# A nanobody against a halobacterial helix-turn-helix protein

## The surface under the binder

The target is a helix-turn-helix domain-containing protein from Halobacteria. The nanobody covers one face of a helix, the neighbouring strands and the loops around them. All structures and outcomes here come from prediction, not from laboratory measurement.

Target sequence: MVEIYEQEEASIDETDIQFAIDQGRGVKTEFYPTIPEDPKKLAITACALANNGGGQILLGVDRSGNKIGVDDSAIEEKAKEVLNQNLKRRLDRKYVSSTVEIGDSNIVLLMIDRYKKYPLTADGRFYIRHQDEDHLLNPHEVWELMNTSIGAMDSGEE

Starting nanobody: QVQLVESGGGLVQTGDSLRLSCAASGRTSNIYAMGWFRQAPGKERELVAAIRRSDDSTYYADFAKGRFTISRDNAKNMLYLRMSSLKPEDTAVYYCAATILFSDATDASDYRYWGQGTQVTVSS

This is the structural model for those sequences.
């Protein structure tokens, strides 16, 4: 007998968006009203999140956490292009994107997984999420980050 | 959405083993990570172990390494914590937790969904 019921995976919904907003801007979450005027800023944020255990970026949310929305799902595709073009040395890094319709507008959620083997760079530099900022690492901090990555791989954590 | 129900807690003696189970139901296909937390009276809730769904990578608190094993069965939507060499300081309410958001999944604030908890009491 073949399985005939619908086995649809539930998409990200409005309550998931609200949970992410409730995290606030910080170590694991950043808000953008839309794709930044300098698109590299989006990739820098994704890099910083991936280097600090993973996290989320919301497009269509202002700095205070208000849902202001973006025009359509074309923003999701443009965001994906920005990330794919600007995250160099992205060894097996994966992210998930989803567009959630809320009222007459959309919010785009980008879920950025932690790096697996090696920390990521954006525009040739290393960033790590520190509080609500994408902190550019100096050489000593890069050394510390690499030592943590080596230790994590040795412990079997991927 | 996602409901989590723990079982397997109880009263045991120092040195005993115990296996906790957590049944997940609802929209479980979106779960990124699951974990076990514990909370002793008067103390903060603390991570015991976590497992990521995508690659089964695991994380253990220092007190759990070598004694506790987290595992899951995706076909049954079950999460397990096998605890061995139990000590009185392991006495706590143990919580199953799950999240859909990406993170290192080691902080309680990463987890959206929580079970009601199951009591584990380890006597001398």
């Amino acid at each position: 007998m073949v399985e005939i019921y619908e086995q649809e995976e539930a998409s990200i919904d409005e309550t998931d968006i609200q949970f992410a907003i409730d995290q606030g801007r910080g170590v694991k979450t950043e808000f953008y009203p839309t794709i930044p005027e300098d698109p590299k800023k989006l990739a820098i944020t994704a890099c910083a999140l991936a280097n600090n255990g993973g996290g989320q970026i919301l497009l269509g949310v202002d700095r205070s956490g208000n849902k202001i929305g973006v025009d359509d799902s074309a923003i999701e595709e443009k965001a994906k292009e920005v990330l794919n073009q600007n995250l160099k040395r992205r060894l097996d890094r994966k992210y998930v994107s989803s567009t959630v319709e809320i009222g007459d507008s959309n919010i785009v959620l980008l879920m950025i997984d932690r790096y697996k083997k090696y920390p990521l760079t954006a525009d040739g530099r290393f960033y790590i999420r520190h509080q609500d900022e994408d902190h550019l690492l100096n050489p000593h901090e890069v050394w510390e980050l690499m030592n943590t990555s080596i230790g994590a791989m040795d412990s079997g954590e991927e | 959405q996602v409901q989590l129900v723990e079982s397997g807690g109880g009263l045991v003696q120092t040195g005993d083993s115990l296996r906790l189970s957590c049944a997940a139901s609802g929209r479980t296909s979106n779960i990124y990570a699951m974990g076990w937390f514990r909370q002793a009276p008067g103390k903060e809730r603390e991570l015991v172990a976590a497992i990521r769904r995508s690659d089964d990578s695991t994380y253990y608190a220092d007190f759990a390494k070598g004694r506790f094993t987290i595992s899951r069965d995706n076909a049954k939507n079950m999460l397990y914590l096998r605890m061995s060499s139990l000590k009185p300081e392991d006495t706590a309410v143990y919580y199953c937790a799950a999240t859909i958001l990406f993170s290192d999944a080691t902080d309680a604030s990463d987890y959206r969904y929580w079970g009601q908890g199951t009591q584990v009491t380890v006597s001398s």

Numbering runs sequentially along each chain, without an antibody scheme. Residues belong to the binder unless marked as the target's. Each round alters the working design, the best so far, and is judged against it.

## CDR3 and its partners

Problem 1. Does N30D+F102P+D110I+Y113F bind less well than the starting design?

Solution. Yes, far less well in the prediction, with no reliable pose. F102 normally rests on target V96, M111, I112 and D113, and its backbone hydrogen-bonds to target G55 and Q56. Proline lacks both the aromatic ring and a backbone NH, while isoleucine cannot replace the salt bridge from D110 to target K28. Either loss could matter.

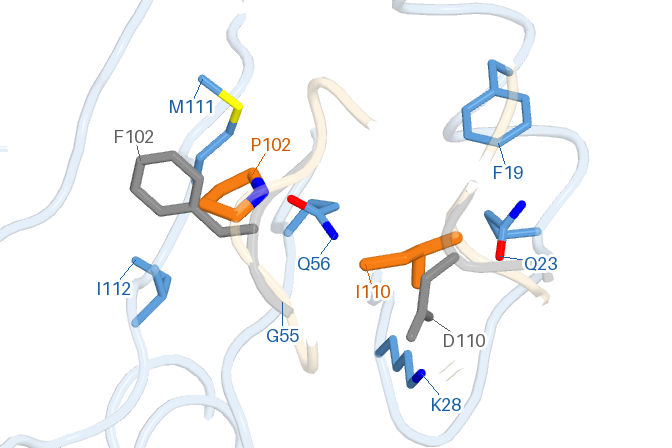
F102P+D110I overlaid on the earlier pose near target K28, Q56 and M111, with old side chains gray, new ones orange and target residues blue. Only one of the repeated predictions is pictured each time, with dashes for its possible hydrogen bonds; the text goes by what most predictions agree on, which may be fewer bonds.

Problem 2. How would you describe the impact of S103T on binding?

Solution. Negative, the prediction suggests. Both side chains only graze the target, but neighbouring L101 trades contact with target A20 for target Q23. The branched threonine may nudge the loop out of place.

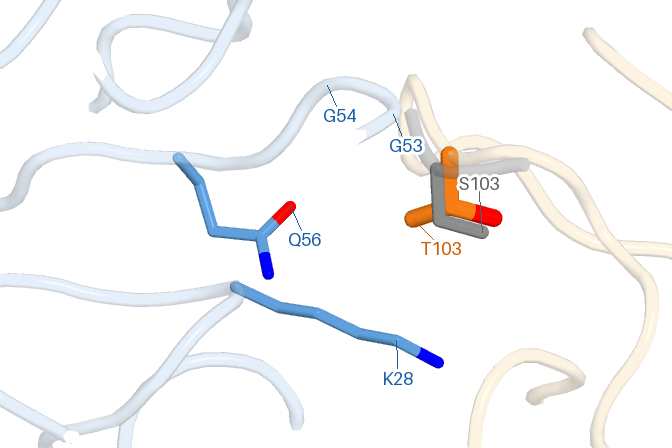
S103T beside target K28, G53, G54 and Q56.

Problem 3. Would S109D disrupt binding?

Solution. Yes, predicted binding is badly disrupted. The backbone hydrogen bond to target Q23 survives, but the pose moves and F102 loses its bond to target Q56. An extra negative charge beside D110 may unsettle CDR3.

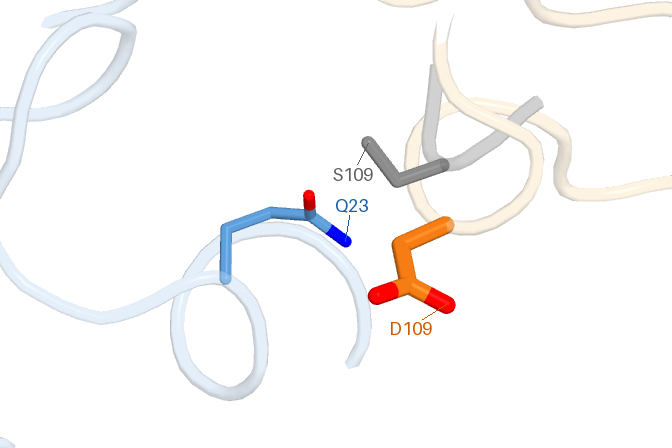
S109D beside target Q23.

Problem 4. Does F102Q+D104G+S109M+R112Y bind more tightly than the working design?

Solution. No, it is predicted to bind far less tightly, and no dependable pose emerges. The changes remove the F102 ring and the charges that pair D104 with target K28 and R112 with target D16. Their separate costs are unknown.

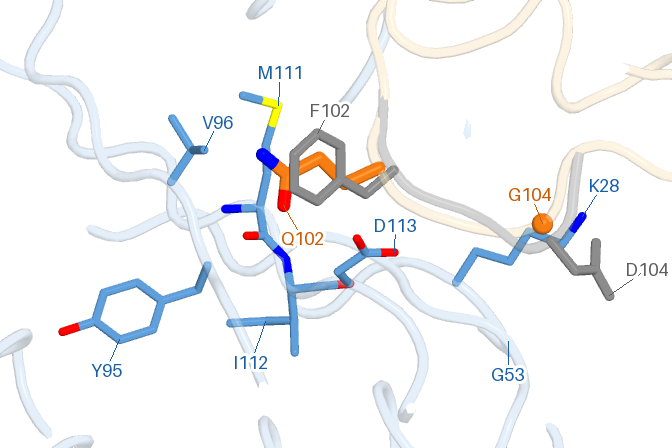
F102Q+D104G overlaid on the earlier pose near target K28, G53, V96 and M111.

## CDR2 and the central surface

Problem 5. What is the binding outcome of D55T+S57P+Y113E?

Solution. A predicted reduction. D55, S57 and Y113 brush target K116, R114 and D16 respectively, and their replacements make no lasting contact. Such light contacts explain little, though proline may distort CDR2.

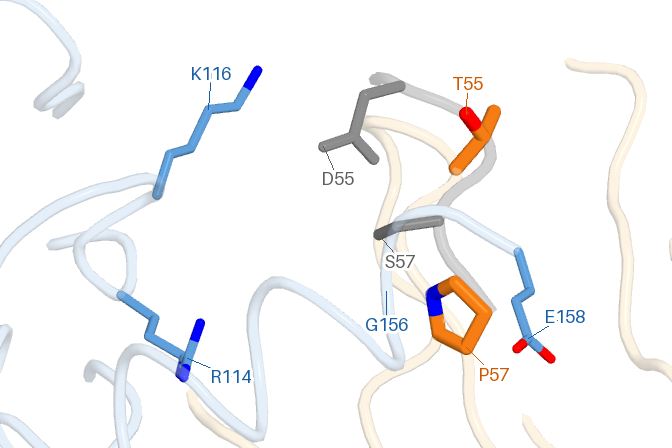
D55T+S57P near target R114 and K116.

Problem 6. Does N30D+F102H+D110Y+R112L bind less well than the working design?

Solution. Yes, much less well as modelled, with no trustworthy pose. Histidine is smaller and more polar than phenylalanine, which probably suits target V96, M111 and I112 poorly. The charges that pair with target K28 and D16 disappear too.

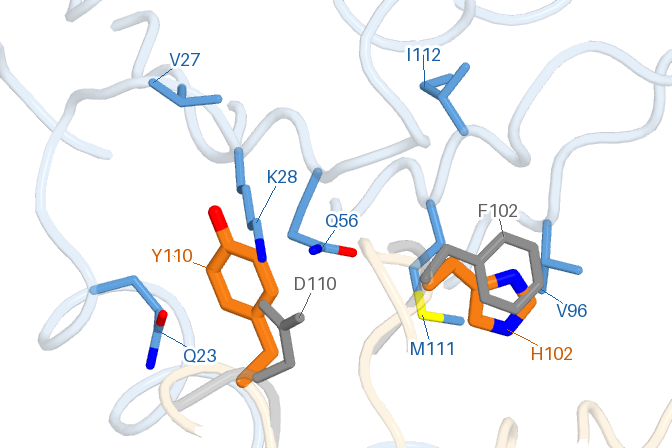
F102H+D110Y overlaid on the earlier pose near target K28, V96, M111 and I112.

Problem 7. How would you describe the impact of D55N+Y59Q+F102W?

Solution. Negative, according to the prediction. Tryptophan keeps the packing partners of F102 and adds target Y95, but the backbone bond to target Q56 goes. The larger ring may displace the loop. N55 also loses its faint touch on target K116, while position 59 has no stable contact either way.

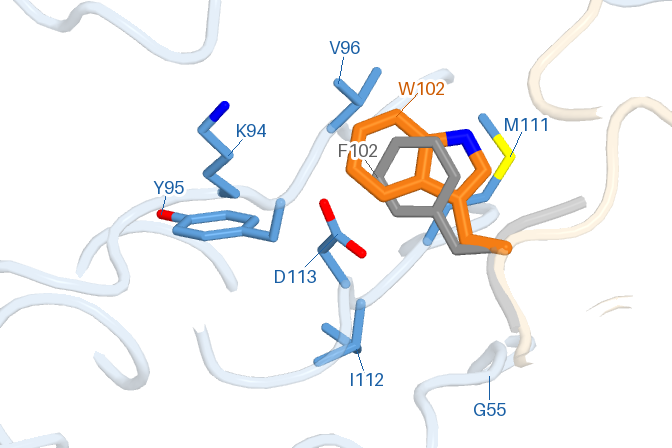
F102W among target Y95, V96, M111, I112 and D113.

## The helix and nearby loops

Problem 8. Would R112K disrupt binding?

Solution. No, it enhances predicted binding and joins the working design. Like arginine, lysine hydrogen-bonds to target T15, pairs with target D16 and lies against target F19, and it also packs on target T15. Its slimmer tip may fit the helix better while keeping the charge. Elsewhere, S103 settles against target K28 and R27 loses its bond to target S11.

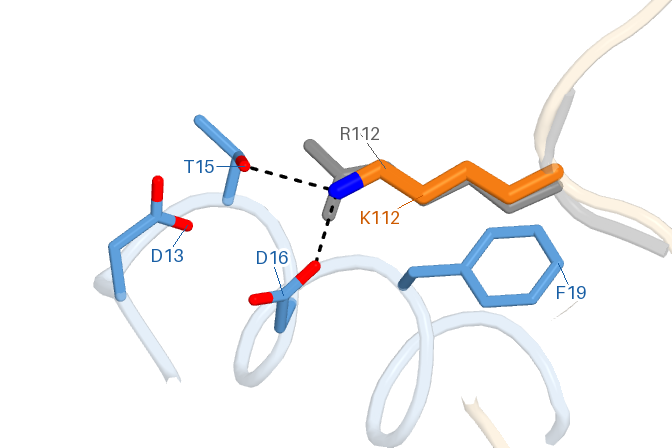
R112K beside target D13, T15, D16 and F19.

Problem 9. Does S29P+N30R+T99V bind more tightly than the working design?

Solution. Yes, more tightly in the prediction, and all three changes carry forward. N30 only skims the target, whereas R30 hydrogen-bonds to target S11, packs on target I12 and forms a salt bridge with target D16. P29 and V99 make no persistent contact. The long, positive arginine is a plausible contributor, but it is not tested alone.

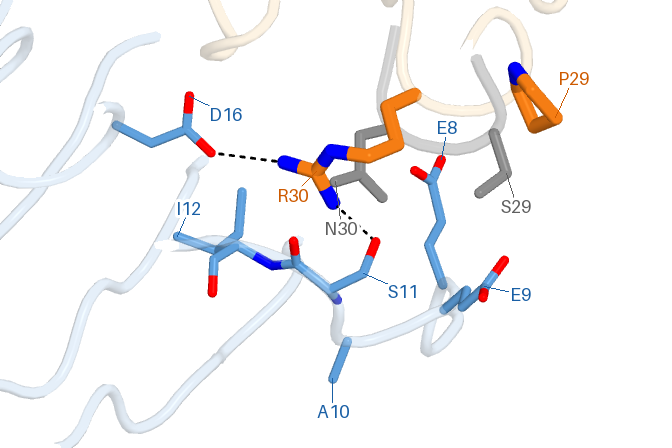
N30R+S29P near target E8, S11, I12 and D16.

Problem 10. What is the binding outcome of P29S+R30V+S57D+D104T?

Solution. A predicted improvement, so this becomes the working design. D57 turns a hydrogen bond with target R114 into a salt bridge, taking over that pairing from D55. V30 merely packs on target S11, but R27 now pairs with target D13 and D16, perhaps making up for the lost arginine. T104 gives up the salt bridge to target K28, keeps the backbone bond to target G53 and packs against that glycine. S29 returns. No single change can claim the gain.

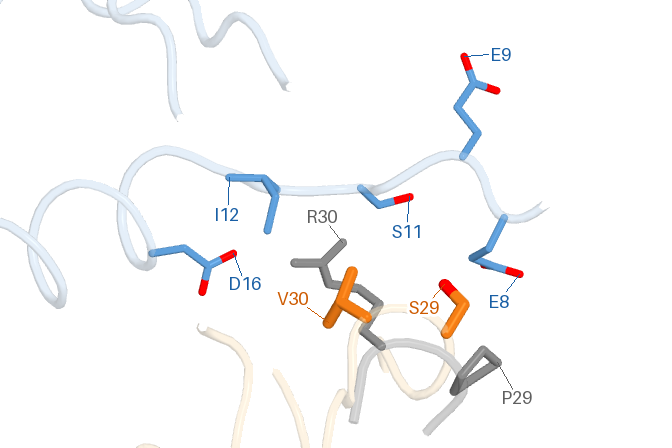
R30V+P29S near target E8, S11, I12 and D16.

Problem 11. Does R52K+S109A+K112S bind less well than the working design?

Solution. Yes, far less well by prediction, and the pose is uncertain. Serine lacks the reach and charge that K112 offers target D16. Alanine lacks the hydroxyl of S109, which now hydrogen-bonds to target K28. R52K may also disturb packing on target R114.

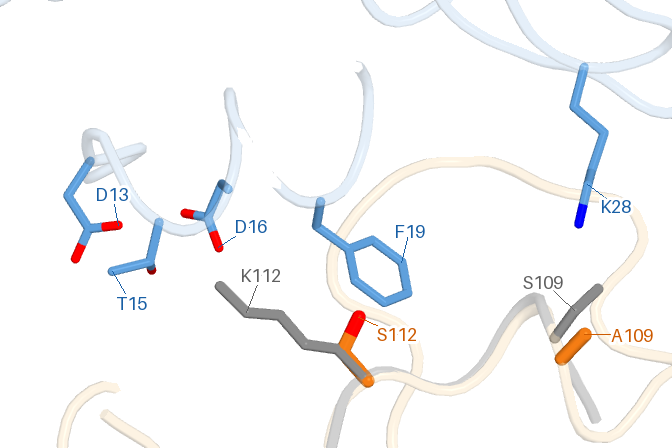
K112S+S109A overlaid on the earlier pose near target T15, D16, F19 and K28.

Problem 12. How would you describe the impact of V30N+T104D+K112R?

Solution. Strongly negative, the prediction indicates. All three changes restore starting residues. N30 gains a hydrogen bond to target S11, but R112 loses the packing and backbone bond at target T15, and D104 stops packing on target G53. S109 also releases target K28. Close fit may count for more than the new bond.

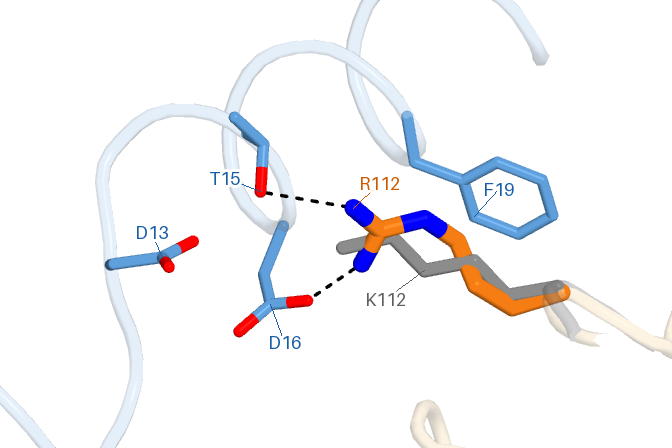
K112R beside target D13, T15, D16 and F19.

## The hydrophobic centre

Problem 13. Would V30N+F102P+A108P+K112R disrupt binding?

Solution. Yes, severely, as modelled. P102 still touches target M111 and I112 but loses target V96 and D113 and the bond to target Q56. R112 retains only its packing on target F19, and position 108 stays out of contact. The grip on both strands and helix appears to loosen.

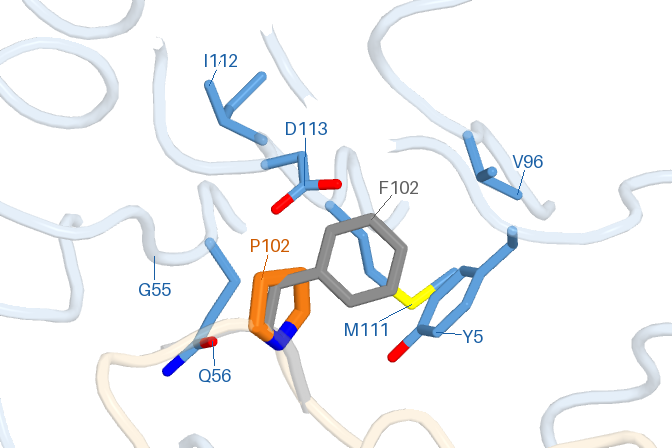
F102P near target Q56, V96, M111, I112 and D113.

Problem 14. Does R52E+Y59D+L101N+Y113H bind more tightly than the working design?

Solution. No, far less tightly in the prediction, which finds no convincing pose. L101 sits against target F19, A20 and Q56, a largely nonpolar spot that probably suits asparagine poorly. R52E removes a like-charge pairing with target R114, but any benefit is hidden in this combination.

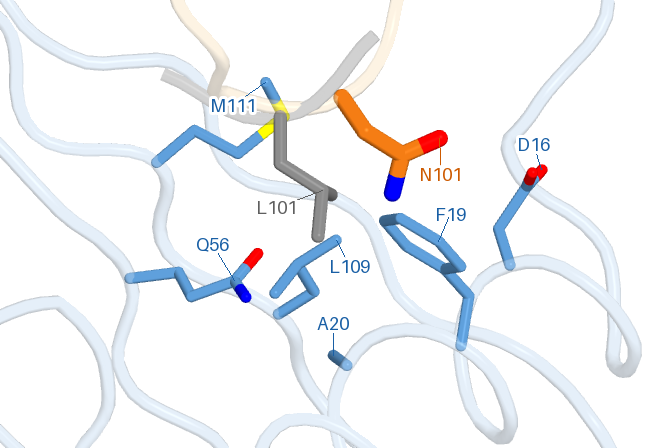
L101N overlaid on the earlier pose near target F19, A20, Q56 and M111.

Problem 15. What is the binding outcome of D55R+L101V+F102Y+K112T?

Solution. A large predicted reduction, without a settled pose. Valine shortens L101, and tyrosine adds a hydroxyl to the closely packed F102 ring. D55R turns a salt bridge with target K116 into potential repulsion, and K112T removes a charge facing target D16. Any of these could contribute.

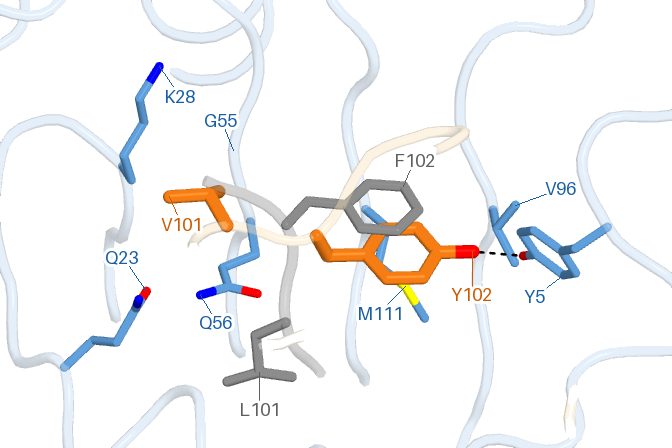
F102Y+L101V overlaid on the earlier pose near target Q56, V96 and M111.

## The polar rim

Problem 16. Does Y32F+D57T+S109N bind less well than the working design?

Solution. Yes, less well, as computed. F32 still packs on target D113 but cannot hydrogen-bond to it. T57 loses the salt bridge to target R114, and N109 loses the bond to target K28. A new pairing of D107 with target K28 apparently does not compensate.

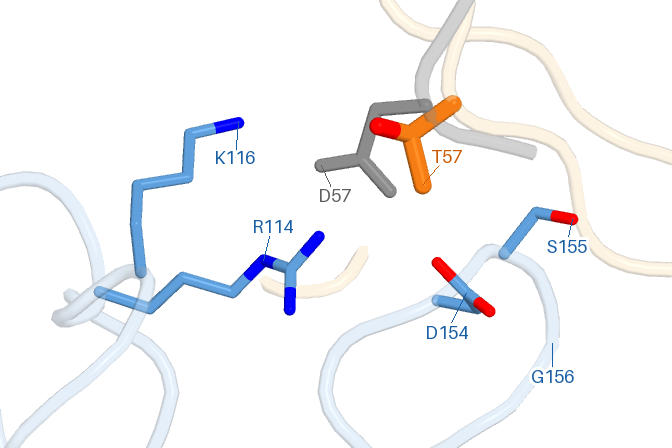
D57T near target R114, K116, D154 and S155.

Problem 17. How would you describe the impact of D57S+T104D+K112Q?

Solution. Negative, going by the prediction. Salt bridges to target R114 and D16 become hydrogen bonds, and Q112 lets go of target T15. D104 keeps its backbone bond to target G53 but not the packing. Neutral side chains probably serve those charged partners less well.

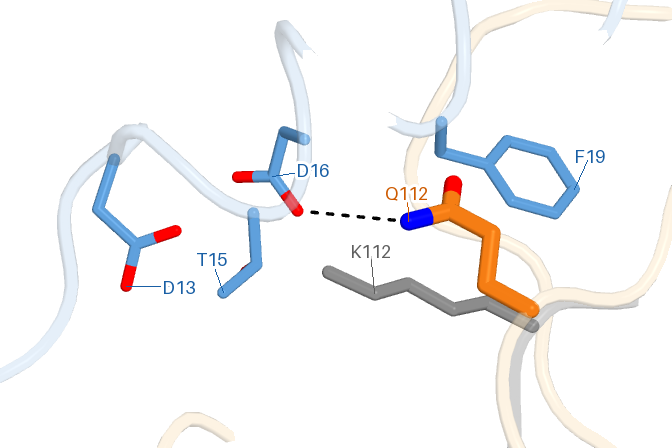
K112Q beside target D13, T15, D16 and F19.

Problem 18. Would D57S+S103T+T104D+K112Q disrupt binding?

Solution. Yes, predicted binding is heavily disrupted. This is the previous variant plus S103T. T103 now presses on target Q23, the pose moves, D104 loses its bond to target G53 and S57 leaves target R114. As in round 2, threonine seems to misplace the loop.

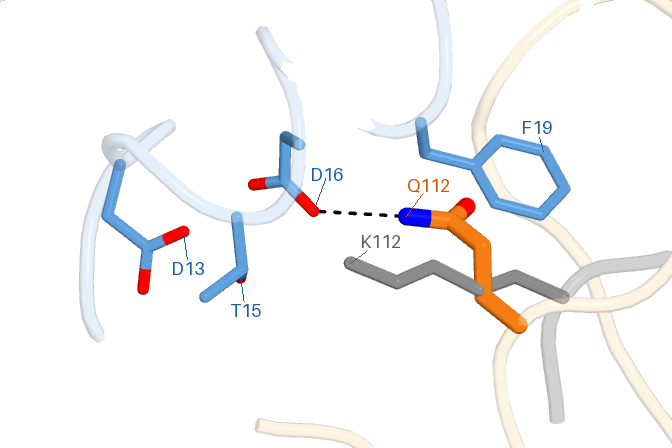
K112Q near target D13, T15, D16 and F19.

## What this target wants

The best design comes from round 10 and differs from the start by N30V+S57D+T99V+D104T+R112K. Its interface is confidently modelled, and its predicted binding is far better than that of the start.

Final nanobody: QVQLVESGGGLVQTGDSLRLSCAASGRTSVIYAMGWFRQAPGKERELVAAIRRSDDDTYYADFAKGRFTISRDNAKNMLYLRMSSLKPEDTAVYYCAAVILFSTATDASDYKYWGQGTQVTVSS

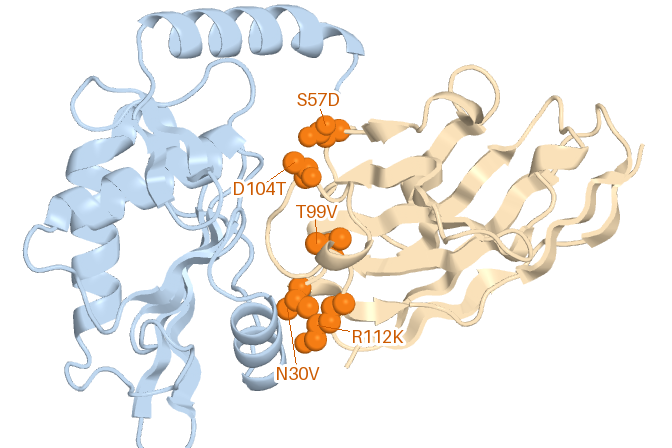
The final complex, with the target pale blue, the binder pale orange and side chains that differ from the start as orange spheres.

The predictions favor a hydrophobic CDR3 centre, with L101 against target F19 and A20, and F102 against target V96, M111 and I112. Every variant replacing either fares worse, though always with other changes present. Lysine at 112, facing target T15, D16 and F19, is the one gain shown in isolation.

Around that centre, the predictions favor complementary charges: R27 for target D13 and D16, R53 for target D113, D55 for target K116, D57 for target R114 and D110 for target K28. Y32 adds a hydrogen bond to target D113, while compact V30 and T104 fit against target S11 and G53.

They also favor keeping small serines at 103 and 109, where S103T and S109D each lower predicted binding on their own. Avoid combinations that shrink or polarize the hydrophobic centre, strip the charge from 112 or displace the CDR3 backbone from target G53 and Q56.